# Nanobody variants against NAD(P)H-dependent oxidoreductase subunit E

Target, from Bacillota: MKIEICVGSSCTMMSAMNILDYFEDWAENMRERAEEAEVEIEEIEVIPIKCRRNCKGAYDASPVVYINGEIIENANNDKILEEIFKVYDFKGLM

Starting nanobody, numbered sequentially along the chain: QVQLQESGGGLVQPGGSLRLSCAASGSISSFELLGWYRQPPGKQREWVATIFRSGSTEYADSVKGRFAISRDNAKNTVYLQMNDLKPEDTAVYYCNAYLHRLNSWGQGTQVTVSS

Structure prediction before any mutation:
């Protein structure tokens, strides 16, 4: 699973960095839980990316996050978690 | 840390209903995920239902349309309404509360569906 976080917006960079920090830590916690439970989980990649111009110059679309290429506009931790839950099998780790 | 306590389990006939409750020792309003899991006899624990902080809900395919998760933040309680119960629903049911870096589980309540 890829979580790609746009960090190129100057107006929303702090919120994008907070999202990046949150999900880097979340991914690490999931890997640790999987190791403790002796289960294998899908690889989790959390990637800061440059602007792909999908906000089309509008600040109100940012911050932008992609989950396996699917765009989330006006992203926050709750929206991202809801979308991850739909596509990722946590194997009871959450 | 929040402590969770399930109740409402028991023996029920196929087609019957039960309502499980999960009482929390503290506030649940800030938890990102609240959910129910179950462990059938001799099987691994499996996900049943989740309610998000936003109020959105998600269900495993095997229970969709039969089970309903809800929360009462004022009472610090999560519920699972289980309708049209089947023998396959027999399991120990666990409540879960997830907040970043915190993951709390209840002790479990037995649900048995048998004719």
């Amino acid at each position: 699973m890829k979580i790609e976080i746009c960090v190129g917006s100057s107006c929303t960079m702090m919120s994008a960095m907070n999202i990046l920090d949150y999900f880097e830590d979340w991914a690490e916690n999931m890997r640790e839980r999987a190791e403790e439970a002796e289960v294998e989980i899908e690889e989790i990649e959390v990637i800061p990316i440059k602007c792909r111009r999908n906000c089309k110059g509008a600040y109100d679309a940012s911050p932008v996050v992609y989950i396996n290429g699917e765009i989330i506009e006006n992203a926050n931790n709750d929206k991202i978690l809801e979308e991850i839950f739909k596509v990722y099998d946590f194997k009871g780790l959450m | 840390q929040v402590q969770l306590q399930e109740s409402g389990g028991g023996l029920v006939q196929p087609g019957g209903s039960l309502r499980l409750s999960c009482a929390a020792s503290g506030s649940i309003s800030s938890f990102e995920l609240l959910g129910w899991y179950r462990q059938p006899p001799g099987k691994q624990r499996e996900w049943v239902a989740t309610i998000f902080r936003s109020g959105s809900t998600e269900y495993a395919d095997s229970v969709k349309g039969r089970f309903a998760i809800s929360r009462d933040n004022a009472k610090n309680t999560v519920y699972l309404q289980m309708n049209d119960l089947k023998p396959e629903d027999t399991a120990v049911y666990y409540c879960n509360a997830y907040l970043h870096r915190l993951n709390s589980w209840g002790q479990g309540t037995q649900v048995t569906v048998s004719s």

All structures and binding outcomes here are computed predictions rather than measurements.

## N103→L

Predicted binding improves after N103→L. This CDR3 asparagine lies against target R33 and hydrogen-bonds to the backbone of target L93. Leucine gives up that bond, keeps the R33 contact and reaches target M94. A nonpolar side chain plausibly suits the methionine and the aliphatic stem of the arginine. This candidate becomes the incumbent.

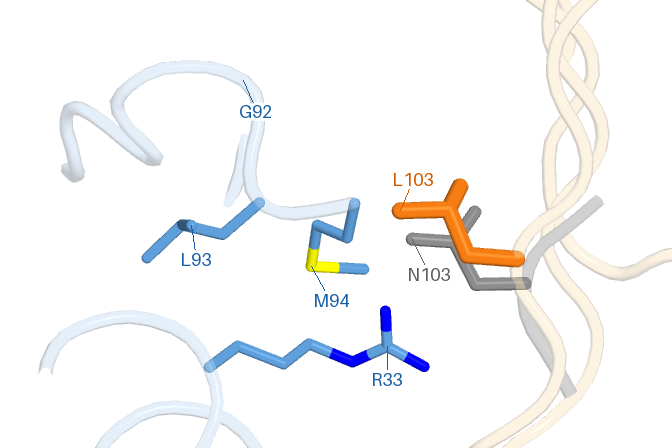
N103→L near target R33, L93 and M94, with the old side chain gray, the new one orange and target residues blue. Only one of the repeated predictions is pictured each time, with dashes for its possible hydrogen bonds; some don't hold up in repeat predictions, and the text doesn't count them.

## Y98→A + H100→N

The modelled interaction benefits from Y98→A + H100→N, both in CDR3. Alanine still touches target M94, as tyrosine does in the incumbent. Asparagine keeps histidine's contacts with target Y22 and W26 and its hydrogen bond to D25. It also bonds to target N29, while its backbone bonds to N29 and R33.

The smaller residues may let the loop settle against this helix, though neither change can be credited alone. Both carry forward, and in the new incumbent binder L103 lies against target R33 and L93.

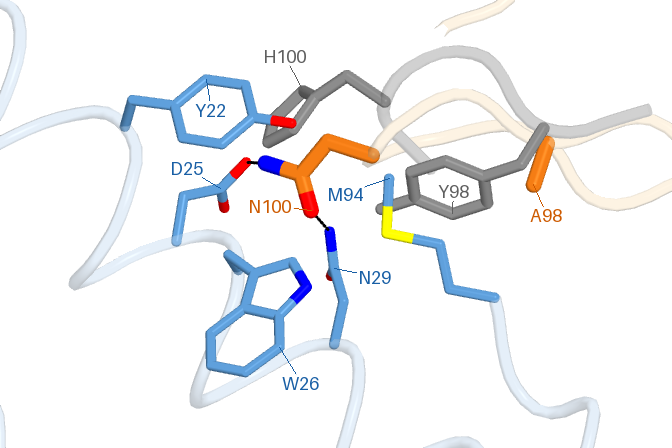
Y98→A + H100→N with target Y22, D25, W26, N29 and M94.

## L103→N

Predicted binding after L103→N is far worse than the incumbent's. The restored asparagine touches target R33 but loses leucine's contact with L93. Farther away, binder E32 loses target M94 and binder L33 loses target F90. The preference for leucine holds in the altered loop, so it stays.

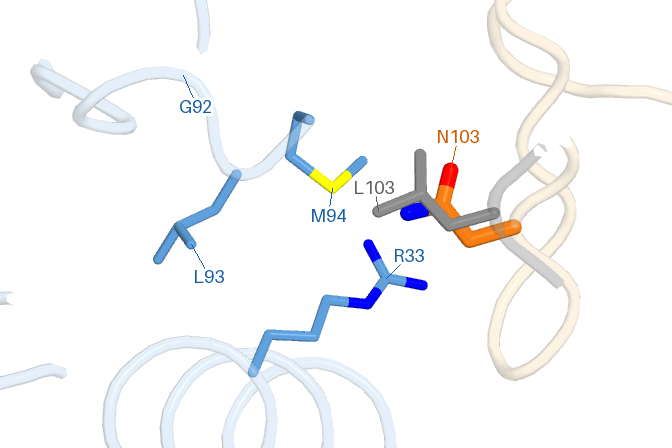
L103→N with target R33, G92, L93 and M94.

## L33→E

According to the model, L33→E likely weakens binding severely. In CDR1, leucine nestles against target F85, F90 and M94. The glutamate variant has no reliable docked structure, so its contacts are unknown. Burying a carboxylate among such nonpolar groups is costly, a reasonable explanation for the drop.

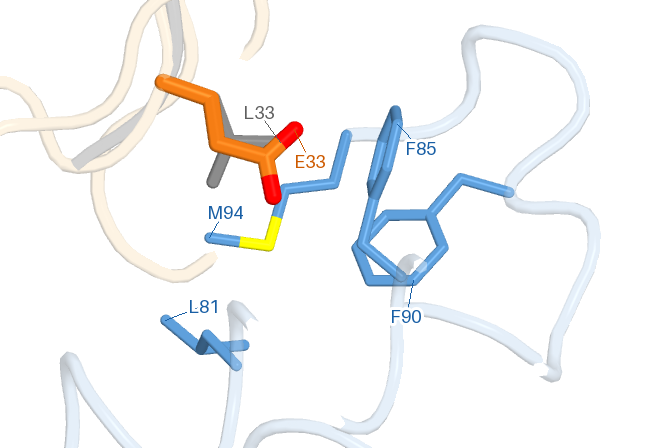
L33→E overlaid on the incumbent's pose, with target L81, F85, F90 and M94.

## L33→T

With L33→T, the nanobody is predicted to bind about as tightly as before. Threonine keeps target M94 but no longer reaches F85 or F90. New hydrogen bonds, from binder N96 to the target G92 backbone and from the binder L99 backbone to target R33, may compensate. Leucine's phenylalanine contacts seem dispensable, but with no gain the incumbent stands.

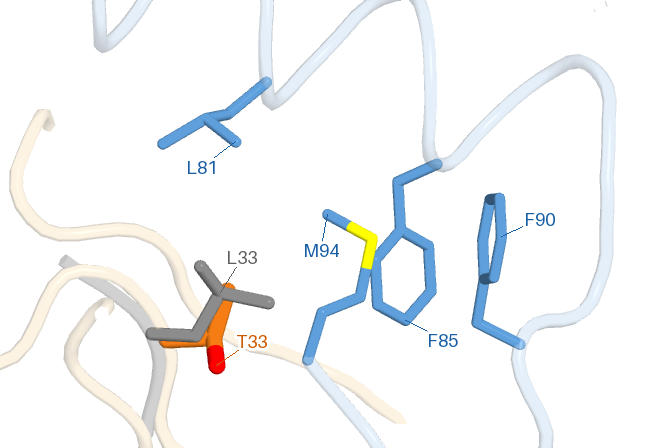
L33→T with target L81, F85, F90 and M94.

## E32→R + R53→S

Computed binding falls sharply after E32→R + R53→S. In the incumbent, CDR1's E32 hydrogen-bonds to target Y22 and touches L81 and M94, despite sitting near the like-charged D78. CDR2's R53 forms a salt bridge with that aspartate.

Arginine at 32 might seem a better neighbor for D78, but the model cannot place this candidate with confidence. Losing the glutamate, the salt bridge or both could be responsible. Neither change is kept.

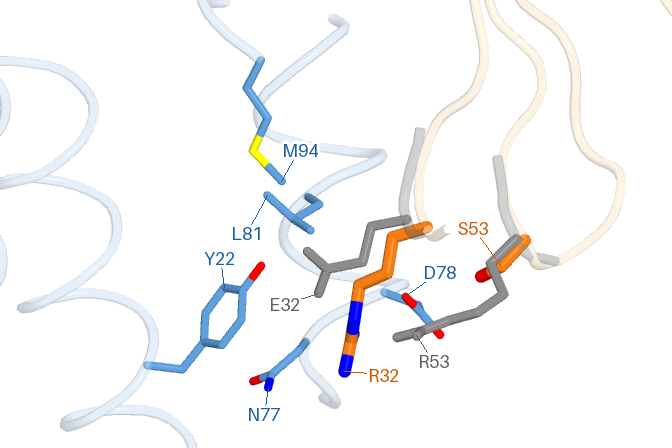
E32→R + R53→S overlaid on the incumbent's pose, with target Y22, D78, L81 and M94.

## L103→H

The predicted interaction suffers badly with L103→H. Histidine keeps target R33 and trades L93 for M94. Simply reaching the methionine is apparently not enough, and a flat, polar ring probably fits here less well than leucine, which remains.

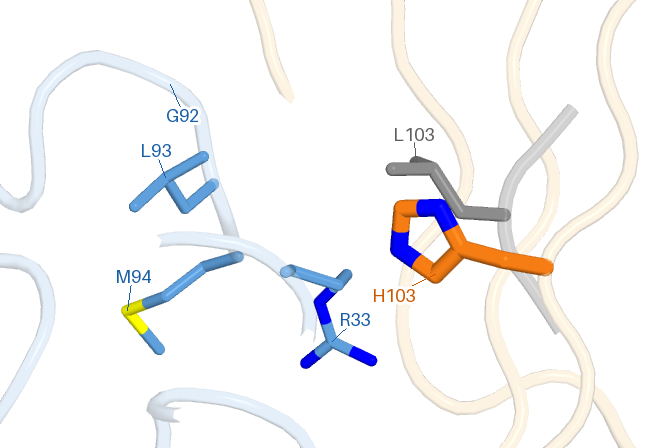
L103→H with target R33, G92, L93 and M94.

## S54→N + L103→R

Binding after S54→N + L103→R is expected to be far below the incumbent's. The changes replace a CDR2 serine that hydrogen-bonds to target E82 and the leucine beside target R33 and L93. No trustworthy pose emerges. An arginine next to R33 could be repelled, and other polar residues at 103 also fare poorly, but the effect of S54→N cannot be separated out. Both are dropped.

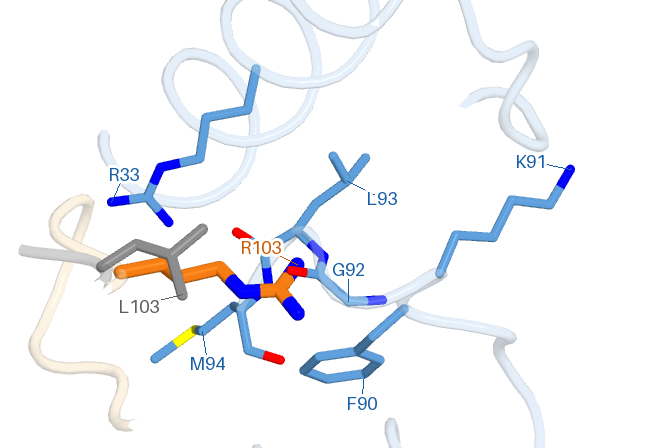
L103→R overlaid on the incumbent's pose, with target R33, F90, L93 and M94.

## L103→T

The model suggests that L103→T greatly diminishes binding. Threonine only grazes target R33 and loses L93 entirely. It is shorter and more polar than leucine, so it probably cannot cover the same surface. Position 103 stays leucine.

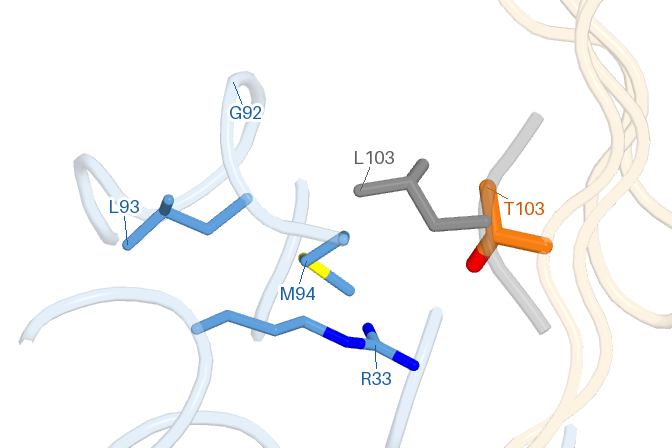
L103→T with target R33, G92, L93 and M94.

## R101→S

Once R101→S is introduced, the nanobody becomes a weaker binder in the prediction. This CDR3 arginine forms a salt bridge with target D25. Serine instead touches target Y22 and W26 and hydrogen-bonds to N29, with backbone bonds to N29 and R33.

These closely resemble the contacts of binder N100 in the incumbent, suggesting that the loop has shifted. They apparently do not repay the lost charge pair and the rearrangement, and arginine is retained.

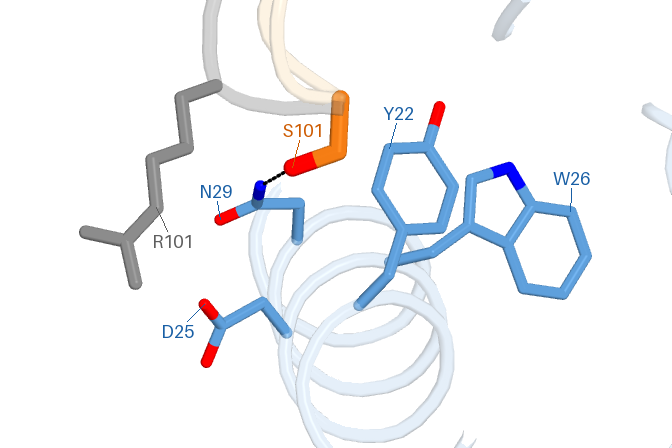
R101→S with the incumbent overlaid on the new pose, showing target Y22, D25, W26 and N29.

## L102→F

Predicted binding is greatly reduced after L102→F. At this CDR3 position, leucine and phenylalanine both just brush target R33, so the local contacts do not explain the result. Elsewhere, binder W105 loses target G92 and binder E32 loses target M94, which may reflect an indirect disturbance from the larger ring. The incumbent is unchanged.

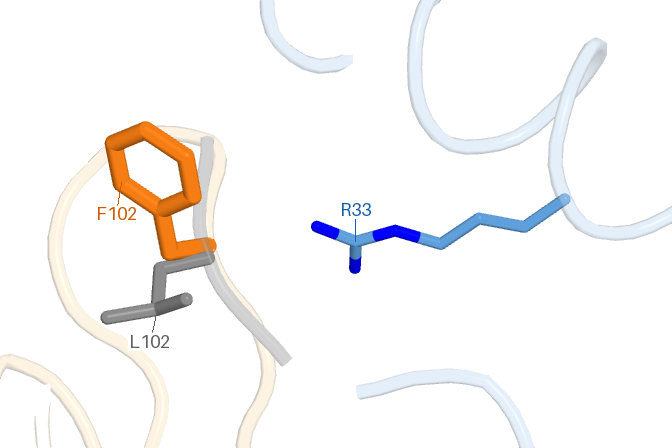
L102→F beside target R33.

## E32→Q + N100→G

The modelled interaction suffers heavily under E32→Q + N100→G. Glutamine keeps the hydrogen bond to target Y22 and the contact with L81, but loses M94. Glycine makes only glancing contact with target Y22, N29 and R33, without asparagine's hydrogen bonds or its contact with W26.

Binder R101 picks up bonds to target N29 and R33, but these do not rescue the candidate. Losing the asparagine and loosening the loop is a plausible cause, though glutamine may contribute too. Neither carries forward.

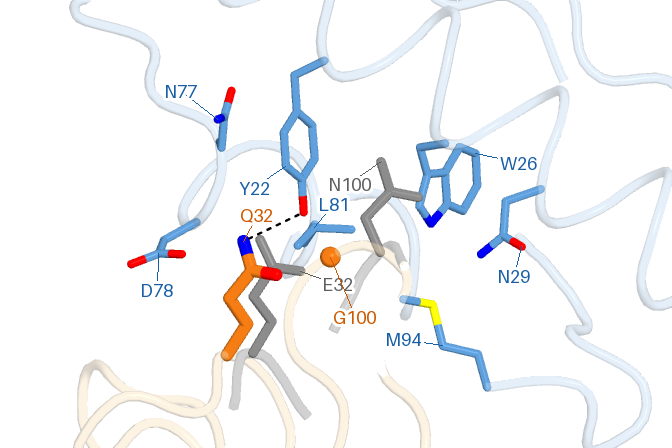
E32→Q + N100→G with target Y22, W26, N29, L81 and M94.

## F52→N

After F52→N, computed binding is much worse than the incumbent's. The CDR2 phenylalanine rests against target E82 and F85, and the model finds no convincing placement for the variant. A small polar amide is probably a poor substitute for a ring that covers an aromatic neighbor. Phenylalanine stays.

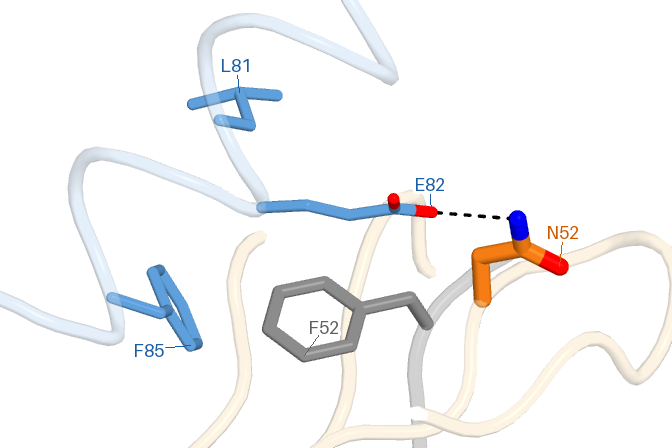
F52→N with target L81, E82 and F85.

## L33→Y

By the model's account, L33→Y likely has little effect on binding. Tyrosine keeps target F85 and M94 and exchanges F90 for L81, while framework residue W47 of the binder takes up contact with F90. With threonine also tolerated, position 33 seems flexible about size, and glutamate's problem is more likely its charge. The incumbent keeps leucine.

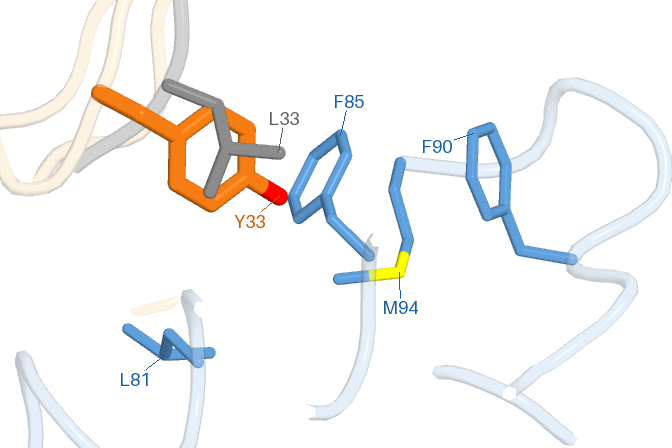
L33→Y with target L81, F85, F90 and M94.

## E32→M

E32→M makes the nanobody a much weaker predicted binder. Methionine touches target Y22, N77, D78 and L81, but loses the hydrogen bond to Y22 and the contact with M94. Binder A98 also loses target M94.

With no second change involved, this shows that removing the like charge near target D78 does not in itself help. Glutamate's polar contact and its fit probably outweigh the repulsion, and it is kept.

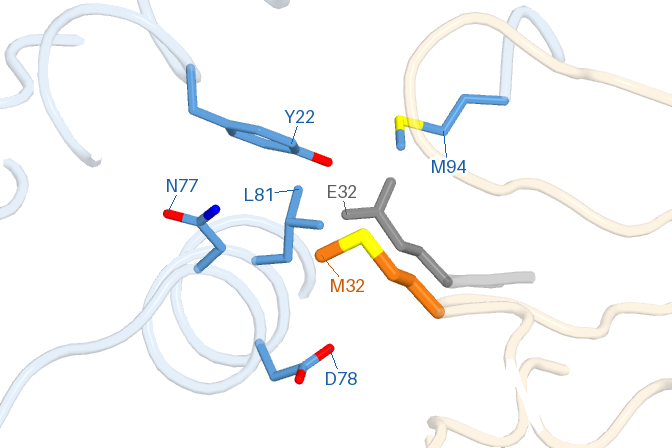
E32→M with target Y22, N77, D78, L81 and M94.

## L99→S

Binding improves in the prediction after L99→S. This CDR3 leucine only skims target R33 and M94, whereas the serine's backbone hydrogen-bonds to R33. Because the bond comes from the main chain, the benefit may lie in shedding an underused, bulky side chain so that the loop sits better. This candidate becomes the incumbent.

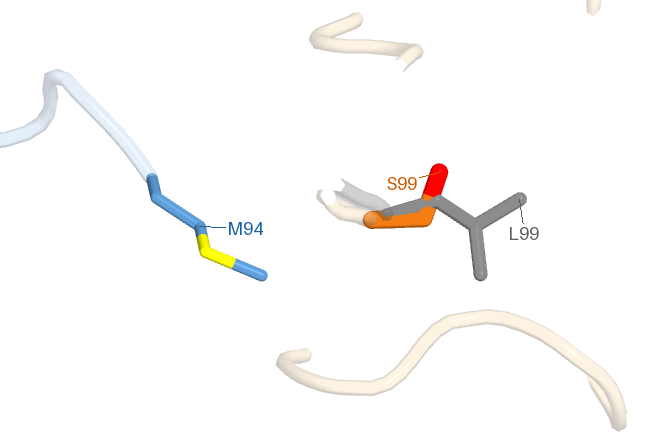
L99→S near target M94.

## S56→T

The modelled interaction is essentially unaffected by S56→T. In CDR2, both residues hydrogen-bond to target E82, and threonine adds some packing against it. The shared hydroxyl appears to do the useful work, and the incumbent keeps serine.

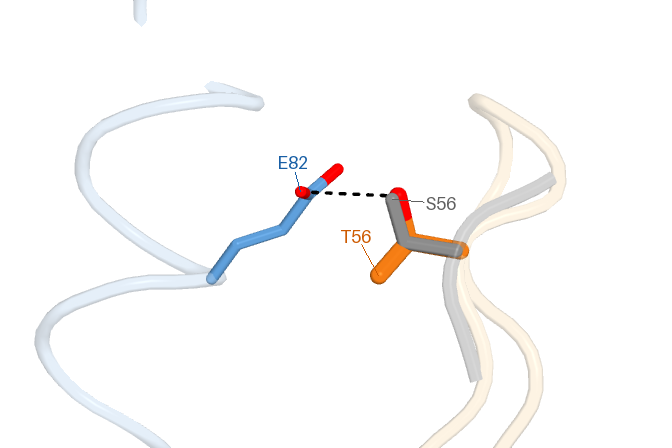
S56→T beside target E82.

## What the predictions favor

The best design carries Y98→A + L99→S + H100→N + N103→L, all in CDR3. It is predicted to bind far better than the starting nanobody, with a confidently modelled interface.

Final sequence: QVQLQESGGGLVQPGGSLRLSCAASGSISSFELLGWYRQPPGKQREWVATIFRSGSTEYADSVKGRFAISRDNAKNTVYLQMNDLKPEDTAVYYCNAASNRLLSWGQGTQVTVSS

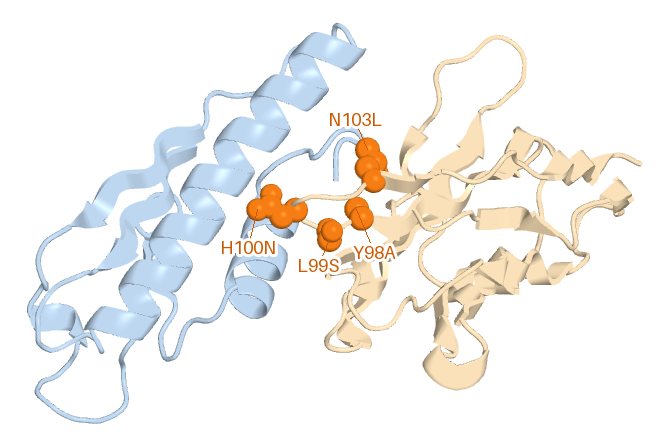
The final complex, with the target pale blue, the binder pale orange and side chains that differ from the start as orange spheres.

Along the target helix bearing Y22, D25, W26, N29 and R33, the predictions favor compact residues at binder positions 98 to 100, with serine at 99 and a hydrogen-bonding asparagine at 100. Leucine is preferred at 103, against target R33 and L93. Arginine does better than serine at 101, although its salt bridge is not evident in the final model.

Around target F85, F90 and M94, the predictions favor a nonpolar surface, with phenylalanine at binder position 52, an uncharged residue at 33 and support from framework W47. The polar contacts worth preserving are binder E32 to target Y22, binder R53 to target D78, and the hydroxyls at 54 and 56 to target E82, though 53 and 54 are never tested alone.

The changes to avoid are polar residues at 103, a negative charge at 33, a small amide at 52, phenylalanine at 102, and replacing E32 merely to relieve its apparent charge conflict.